How does a small protein grip a surface made largely of methionine? Its flexible, greasy side chain offers few hydrogen bonds to aim for, so much depends on fit. That is the problem posed by nucleoid-associated protein SAMN05421540_103162 from Psychroflexus, where the site combines a methionine-rich helix with a second helical stretch and a proline-containing tail.

Target sequence: MFGDMMGMMSKLKEAQQKVEETKKRLDTVTLSEQSNDGLLKVTITANREIKSLDIDDELFEDKEQLEDYLILTLNKAIQKATEVNEAEISAVAKDGMPDIPGLTS

Starting binder, a 92-residue minibinder: NKKSSKESEEYKRELRKIFELLFDFLRELGKKVKSEEAEEIYERAYEILSELRDFFLENSDLDDEEAFEKFKRLLRDFYEVMVELLVLVLNN

Structure prediction before any mutation:
């Protein structure tokens, strides 16, 4: 009982540290998305920072088309980054579930 | 000697200190709550921790099988809720 509560505090602090460390690591995790035809390619981090855009010259011929491509492809990239971010953070936070075999072990 | 009044009171004092630390930790997370979802989870964490504290202060002996099973359930529930709160608060 006493040791279990001490272990709980330790586990929570460990979980907090792992979440913070993972959030930092996700700054270096990059993901790629592109339009269906590949004319627009986006590189984004798992913390939703856009690192690069590769825009085919063809898309500059029609401003409204370029705007539509950007909206669609960037939103796809943001969604993908969000899914990876939430999966990674959740996994490390849940890794420390206390084992309660006895009162003091 | 194992059941001396002094040893029992020292045990309870140390246990109260641990709960104070846990409530302080929870309150520090509560200062960072910025969403309705996180607020609901904060309130649930507070309720479970309060129930844990009250359970221990009323049940000083976990030799009883029913009490031990309740303790395990409360401890598991508390950890799960705290992890959920950590994710919501720290990953914003």
């Amino acid at each position: 009982m006493f040791g279990d509560m001490m272990g709980m505090m330790s586990k929570l602090k460990e979980a907090q540290q792992k979440v913070e460390e993972t959030k930092k690591r996700l700054d270096t995790v990059t993901l790629s998305e592109q339009s269906n035809d590949g004319l627009l390619k986006v590189t984004i981090t798992a913390n939703r920072e856009i690192k690069s855009l590769d825009i085919d010259d063809e898309l500059f011929e029609d401003k409204e088309q370029l705007e539509d491509y950007l909206i669609l492809t960037l939103n796809k990239a943001i969604q993908k980054a969000t899914e990876v971010n939430e999966a990674e953070i959740s996994a490390v936070a849940k890794d420390g579930m206390p084992d309660i075999p006895g009162l003091t072990s | 000697n194992k059941k001396s009044s002094k040893e029992s009171e020292e045990y309870k004092r140390e246990l109260r200190k641990i709960f104070e630390l846990l409530f302080d930790f929870l309150r520090e997370l509560g200062k960072k709550v910025k969403s309705e979802e996180a607020e609901e989870i904060y309130e649930r964490a507070y309720e479970i921790l309060s129930e844990l504290r009250d359970f221990f202060l009323e049940n000083s002996d976990l030799d009883d099988e029913e009490a031990f099973e309740k303790f395990k359930r409360l401890l598991r529930d508390f950890y799960e809720v705290m992890v959920e709160l950590l994710v919501l608060v720290l990953n914003n």

Every structure and effect on binding described here is computed by a prediction model, not measured.

The binder meets the target mainly through its first and third helices. Each candidate makes several changes to the binder and is compared with the running best, initially the starting design.

## Candidate 1

E14N, L90F and N91F leave predicted affinity about the same. The binder's Phe90 keeps leucine's contacts with target Gln16 and Val19 and reaches Glu20. Phe91 gives up a hydrogen bond to target Asn85 to lie against Thr82 and Glu86. The starting design stays.

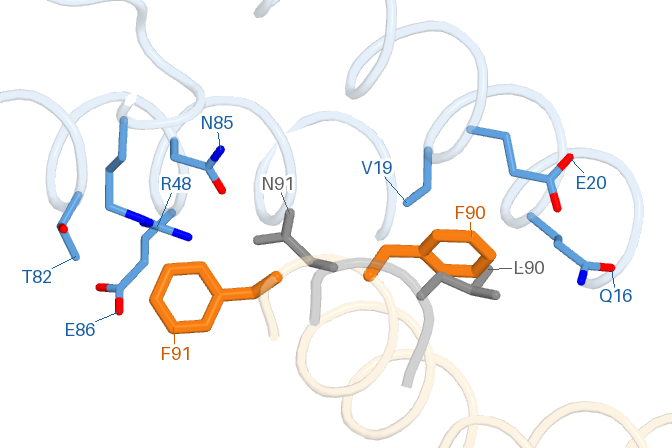
L90F and N91F near target Gln16, Val19, Asn85 and Glu86, with old side chains gray, new ones orange and target residues blue. Here and below, any dashes link polar atoms that lie close in one sampled model; the text goes by what most predictions agree on, which may be fewer bonds.

## Candidate 2

With E14D, F68T and L75M, the score is essentially level. In the binder's third helix, Met75 retains target Met5 and Met8 but trades Ile100 for Asp4, while Thr68 loses only a glancing contact. Nothing is kept.

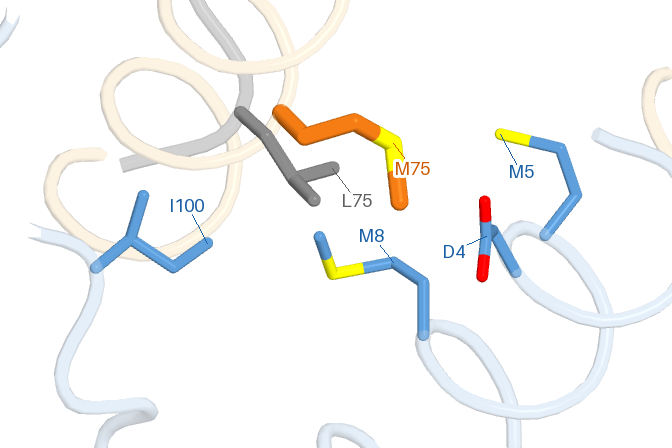
L75M beside target Asp4, Met5, Met8 and Ile100.

## Candidate 3

Combining I18E, L62V and L75M makes no real difference to predicted affinity. The binder's Ile18 rests on target Phe2, Met5 and Met6; glutamate keeps Met6 and hydrogen-bonds to the Met9 backbone. The shorter Val62 only grazes target Met1. The starting design remains.

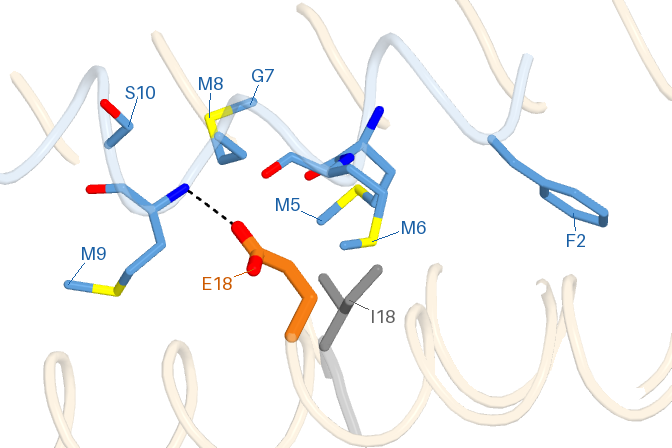
I18E near target Phe2, Met5, Met6 and Met9.

## Candidate 4

L15K and L90V give higher predicted affinity. The binder's Lys15 settles against target Phe2, which leucine only brushed. Near the end of the third helix, Val90 leaves target Gln16 and touches Val19, Lys23 and Ile89. A compact nonpolar group may suit this spot between target helices, though either change could be responsible. Both enter the running best.

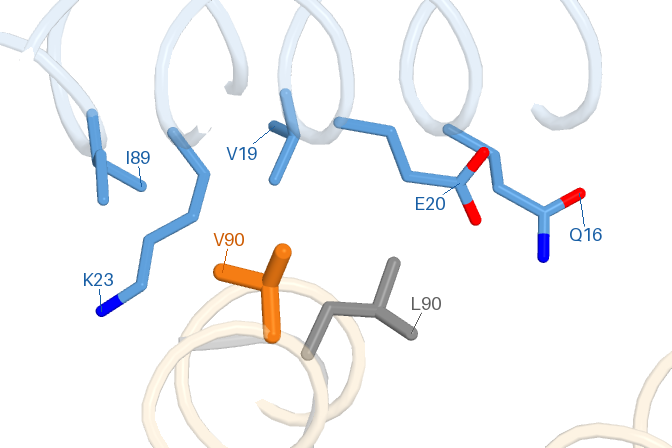
L90V among target Gln16, Val19, Lys23 and Ile89.

## Candidate 5

The trio F19W, K72R and V90K is inferior by the score. The binder's Arg72 gains a salt bridge to target Asp4, and Trp19 still meets Met5. Lys90, however, loses valine's packing and brings a positive charge near target Arg48, a plausible source of repulsion. All three are dropped.

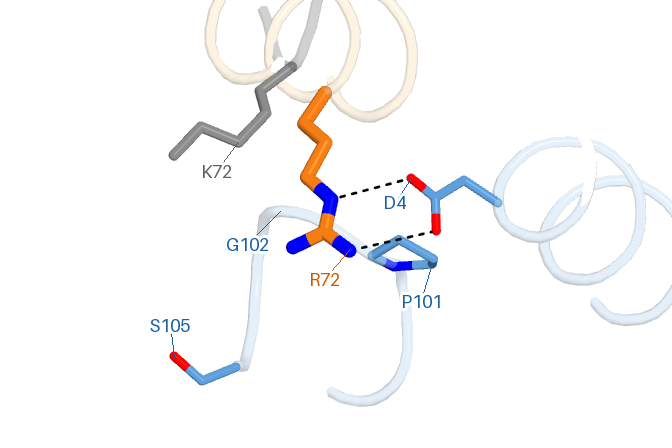
K72R with target Asp4, Pro101 and Gly102.

## Candidate 6

Predicted affinity holds steady with F56L and L75F. The binder's Phe75 extends beyond target Met5 and Met8 to Asp4, Pro98 and Ile100, and Leu56 adds Met5. The wider contact brings no evident benefit, and neither change is kept.

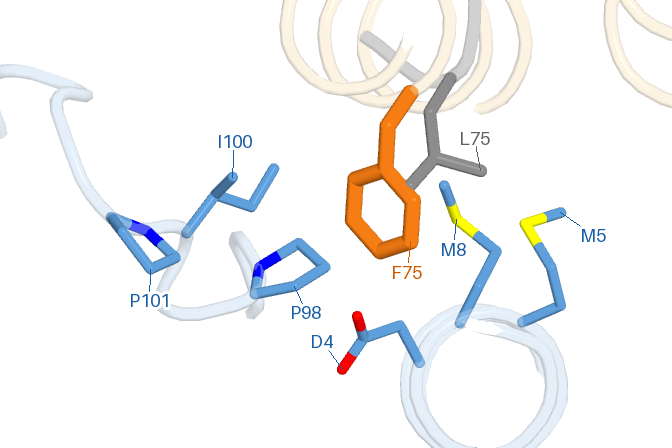
L75F amid target Met5, Met8, Pro98 and Ile100.

## Candidate 7

L62Q, L75I and R76Y score much like the running best. The binder's Gln62 lets go of target Met1 and Ile75 of Met8, while Tyr76 adds Thr104 in the tail. These contacts may be minor or may offset each other; the running best stands.

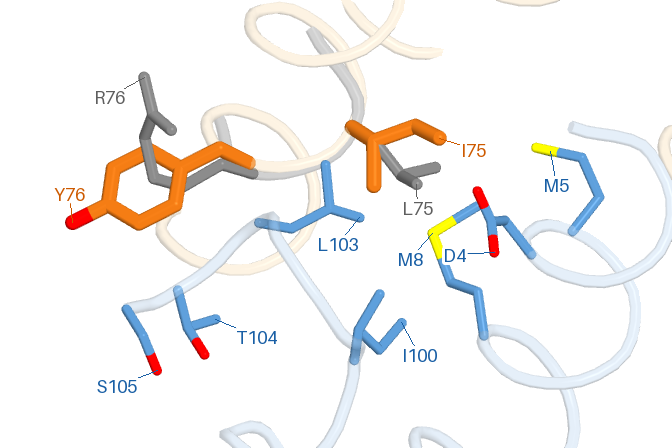
L75I and R76Y near target Met5, Met8, Leu103 and Thr104.

## Candidate 8

Pairing I18E with L86I proves superior by the score. The binder's Glu18 leaves target Phe2, keeps Met6 and hydrogen-bonds to the Met5 backbone. Ile86 trades target Ala15 for the larger Leu12 and Val19, still touching Gln16. Since I18E appeared in a level candidate earlier, better nonpolar fit at 86 is an attractive explanation, but it is not isolated. Both changes carry forward.

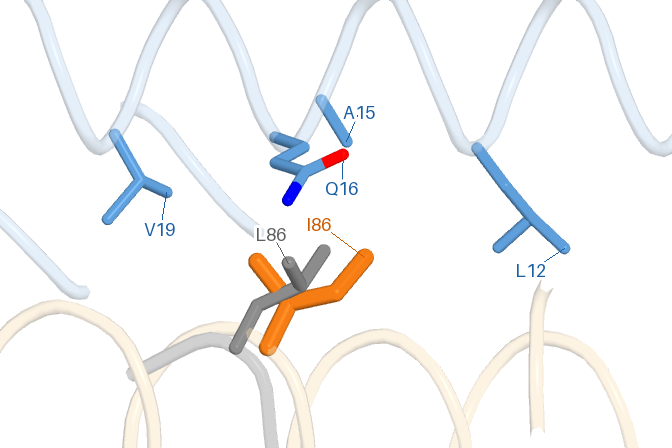
L86I facing target Leu12, Ala15, Gln16 and Val19.

## Candidate 9

Together, F25Y, K32R and Y79H leave predicted affinity roughly unchanged. The binder's Tyr25 adds hydrogen bonds to target Gln16 and the Leu12 backbone, and Arg32 forms a salt bridge with Glu20. The smaller His79 keeps target Leu12 and Met97 but loses Met8, Lys11, Pro98 and a backbone hydrogen bond to Gly96. Gains and losses may cancel, and the set is not adopted.

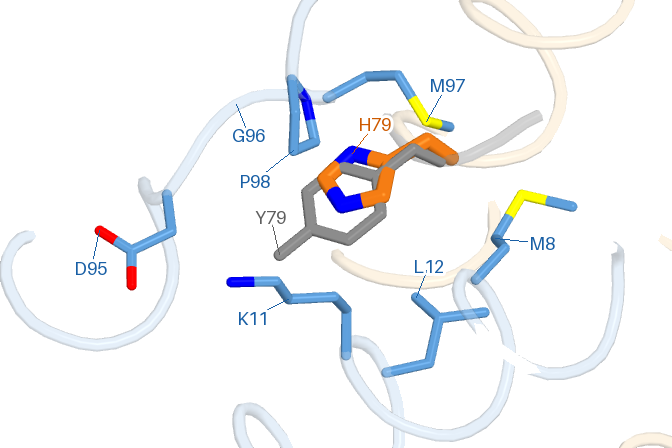
Y79H near target Met8, Leu12, Gly96, Met97 and Pro98.

## Candidate 10

L22M, R76N and E80K produce no clear shift in the score. The binder's Met22 stays nonpolar and adds target Met8 and Leu12 to Met5 and Met9. Asn76 swaps target Ile100 for Leu103, and Lys80 still touches Met97 despite the reversed charge. None is retained.

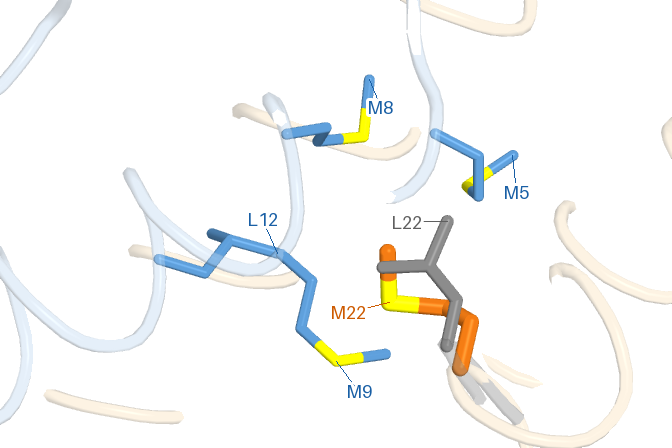
L22M against target Met5, Met8, Met9 and Leu12.

## Candidate 11

Predicted affinity is higher with F25Y, K32R and V83L. Tyrosine's hydroxyl lets binder position 25 combine ring packing with hydrogen bonds to target Leu12 and Gln16, and Arg32 again pairs with Glu20. The longer Leu83 moves from target Ala93 to Met97. The difference from candidate 9 lies in keeping Tyr79, adding Leu83, or both. All three changes join the running best.

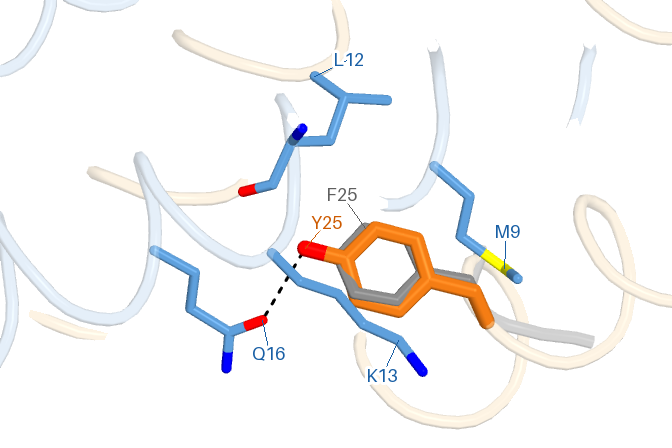
F25Y alongside target Met9, Leu12, Lys13 and Gln16.

## Candidate 12

L22E and L29F yield far lower predicted affinity. The binder's Glu22 keeps target Met9 but loses Met5, and nearby Glu18 loses its methionine packing. A charge in this greasy patch is probably costly, given that methionine was tolerated. Phe29, now against target Gln16, which leucine only skimmed, may contribute too. Both are discarded.

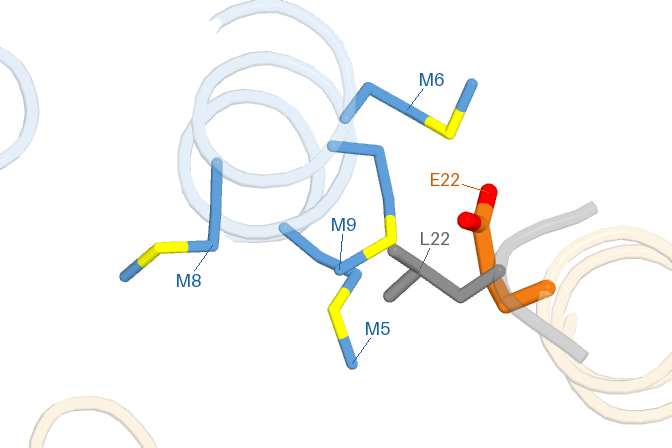
L22E near target Met5, Met6, Met8 and Met9.

## Candidate 13

The score hardly moves for E58A, S60A and L75M. Binder positions 58 and 60 have no lasting target contact before or after. Met75 keeps target Met8 while releasing Phe2 and Ile100, apparently at little cost. The running best is unchanged.

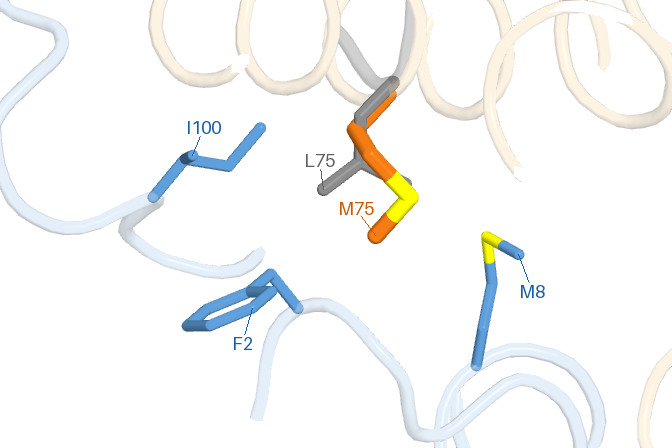
L75M with target Phe2, Met8 and Ile100.

## Candidate 14

With L29Y and L75F, the design is far inferior by the score. The binder's Tyr29 hydrogen-bonds to target Gln16, while Tyr25 loses both its hydrogen bonds. Phe75 spreads across the target's N-terminal segment and tail. Because L75F was tolerated in an earlier background, suspicion falls on a ring at 29 disturbing Tyr25. Neither change stays.

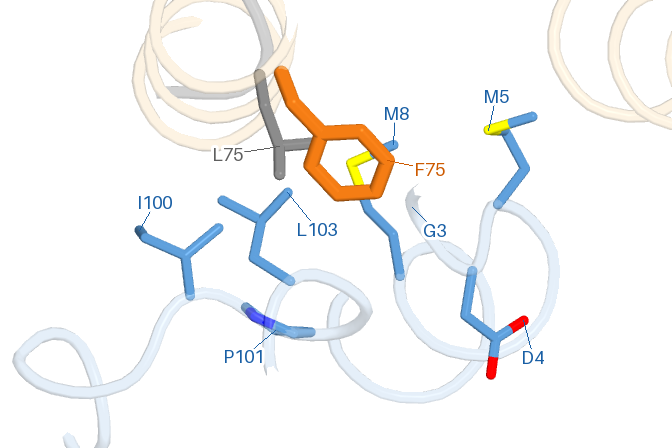
L75F among target Met5, Met8, Ile100 and Leu103.

## Candidate 15

For K72M, L83M and V90N, predicted affinity is much lower. Lacking lysine's amine, the binder's Met72 loses hydrogen bonds to the backbone of target Pro101 and Gly102. Met83 leaves target Met97 for Ala15 and Ala93. Polar Asn90 keeps target Val19 but trades packing on Glu20 and Lys23 for a backbone hydrogen bond. Any of these could matter, and all are rejected.

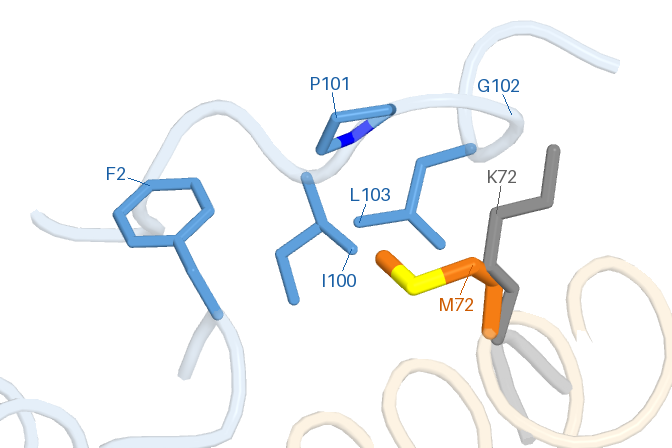
K72M beside target Ile100, Pro101, Gly102 and Leu103.

## Candidate 16

E18V and L83P come out inferior by the score. The binder's Val18 adds target Phe2 and Pro83 adds Ala93, so these contacts do not explain the drop. Proline lacks a backbone NH and may strain the third helix, although the loss of Glu18 could also count. Neither is kept.

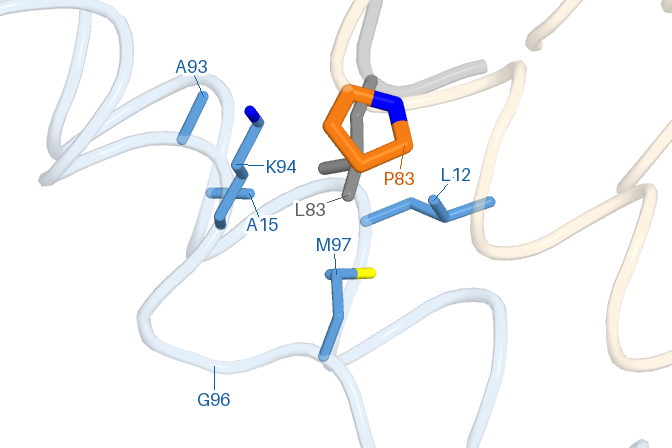
L83P near target Ala93 and Met97.

## The resulting design

The overall best is candidate 11, carrying L15K, I18E, F25Y, K32R, V83L, L86I and L90V. Its predicted affinity is far higher than the starting design's, and its interface is modelled with confidence.

Final sequence: NKKSSKESEEYKREKRKEFELLFDYLRELGKRVKSEEAEEIYERAYEILSELRDFFLENSDLDDEEAFEKFKRLLRDFYEVMLELIVLVVNN

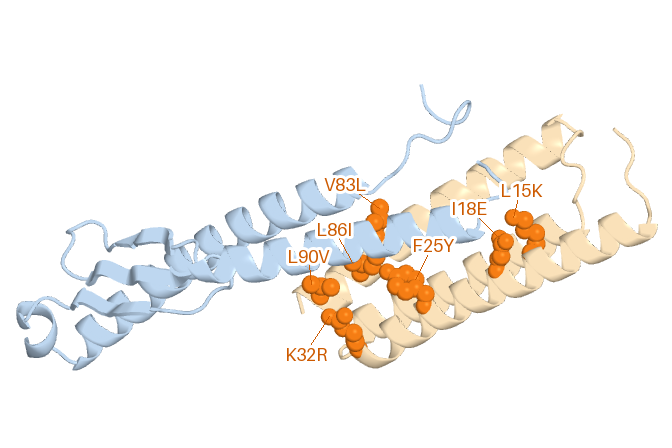
The final complex, with the target pale blue, the binder pale orange and side chains that differ from the start as orange spheres.

## What this target wants

The predictions favor a nonpolar core: binder Phe19, Leu21, Leu22, Phe78, Tyr79 and Met82 covering target Met5, Met6, Met8, Met9 and Leu12. Leu83 against target Met97, and branched Ile86 and Val90 against Val19, extend it. Position 75 appears to accept several nonpolar shapes.

Around that core, they favor polar groups with partners: binder Tyr25 with target Gln16, Arg32 with Glu20, and Lys15 and Lys72 with exposed target backbone. Glutamate suits the edge at 18.

They argue against charge at binder position 22, aromatic rings at 29, lysine or asparagine at 90, proline at 83 and removing the amine at 72. Each warning is an inference from changes made together. Extra contact alone does not reliably raise predicted affinity.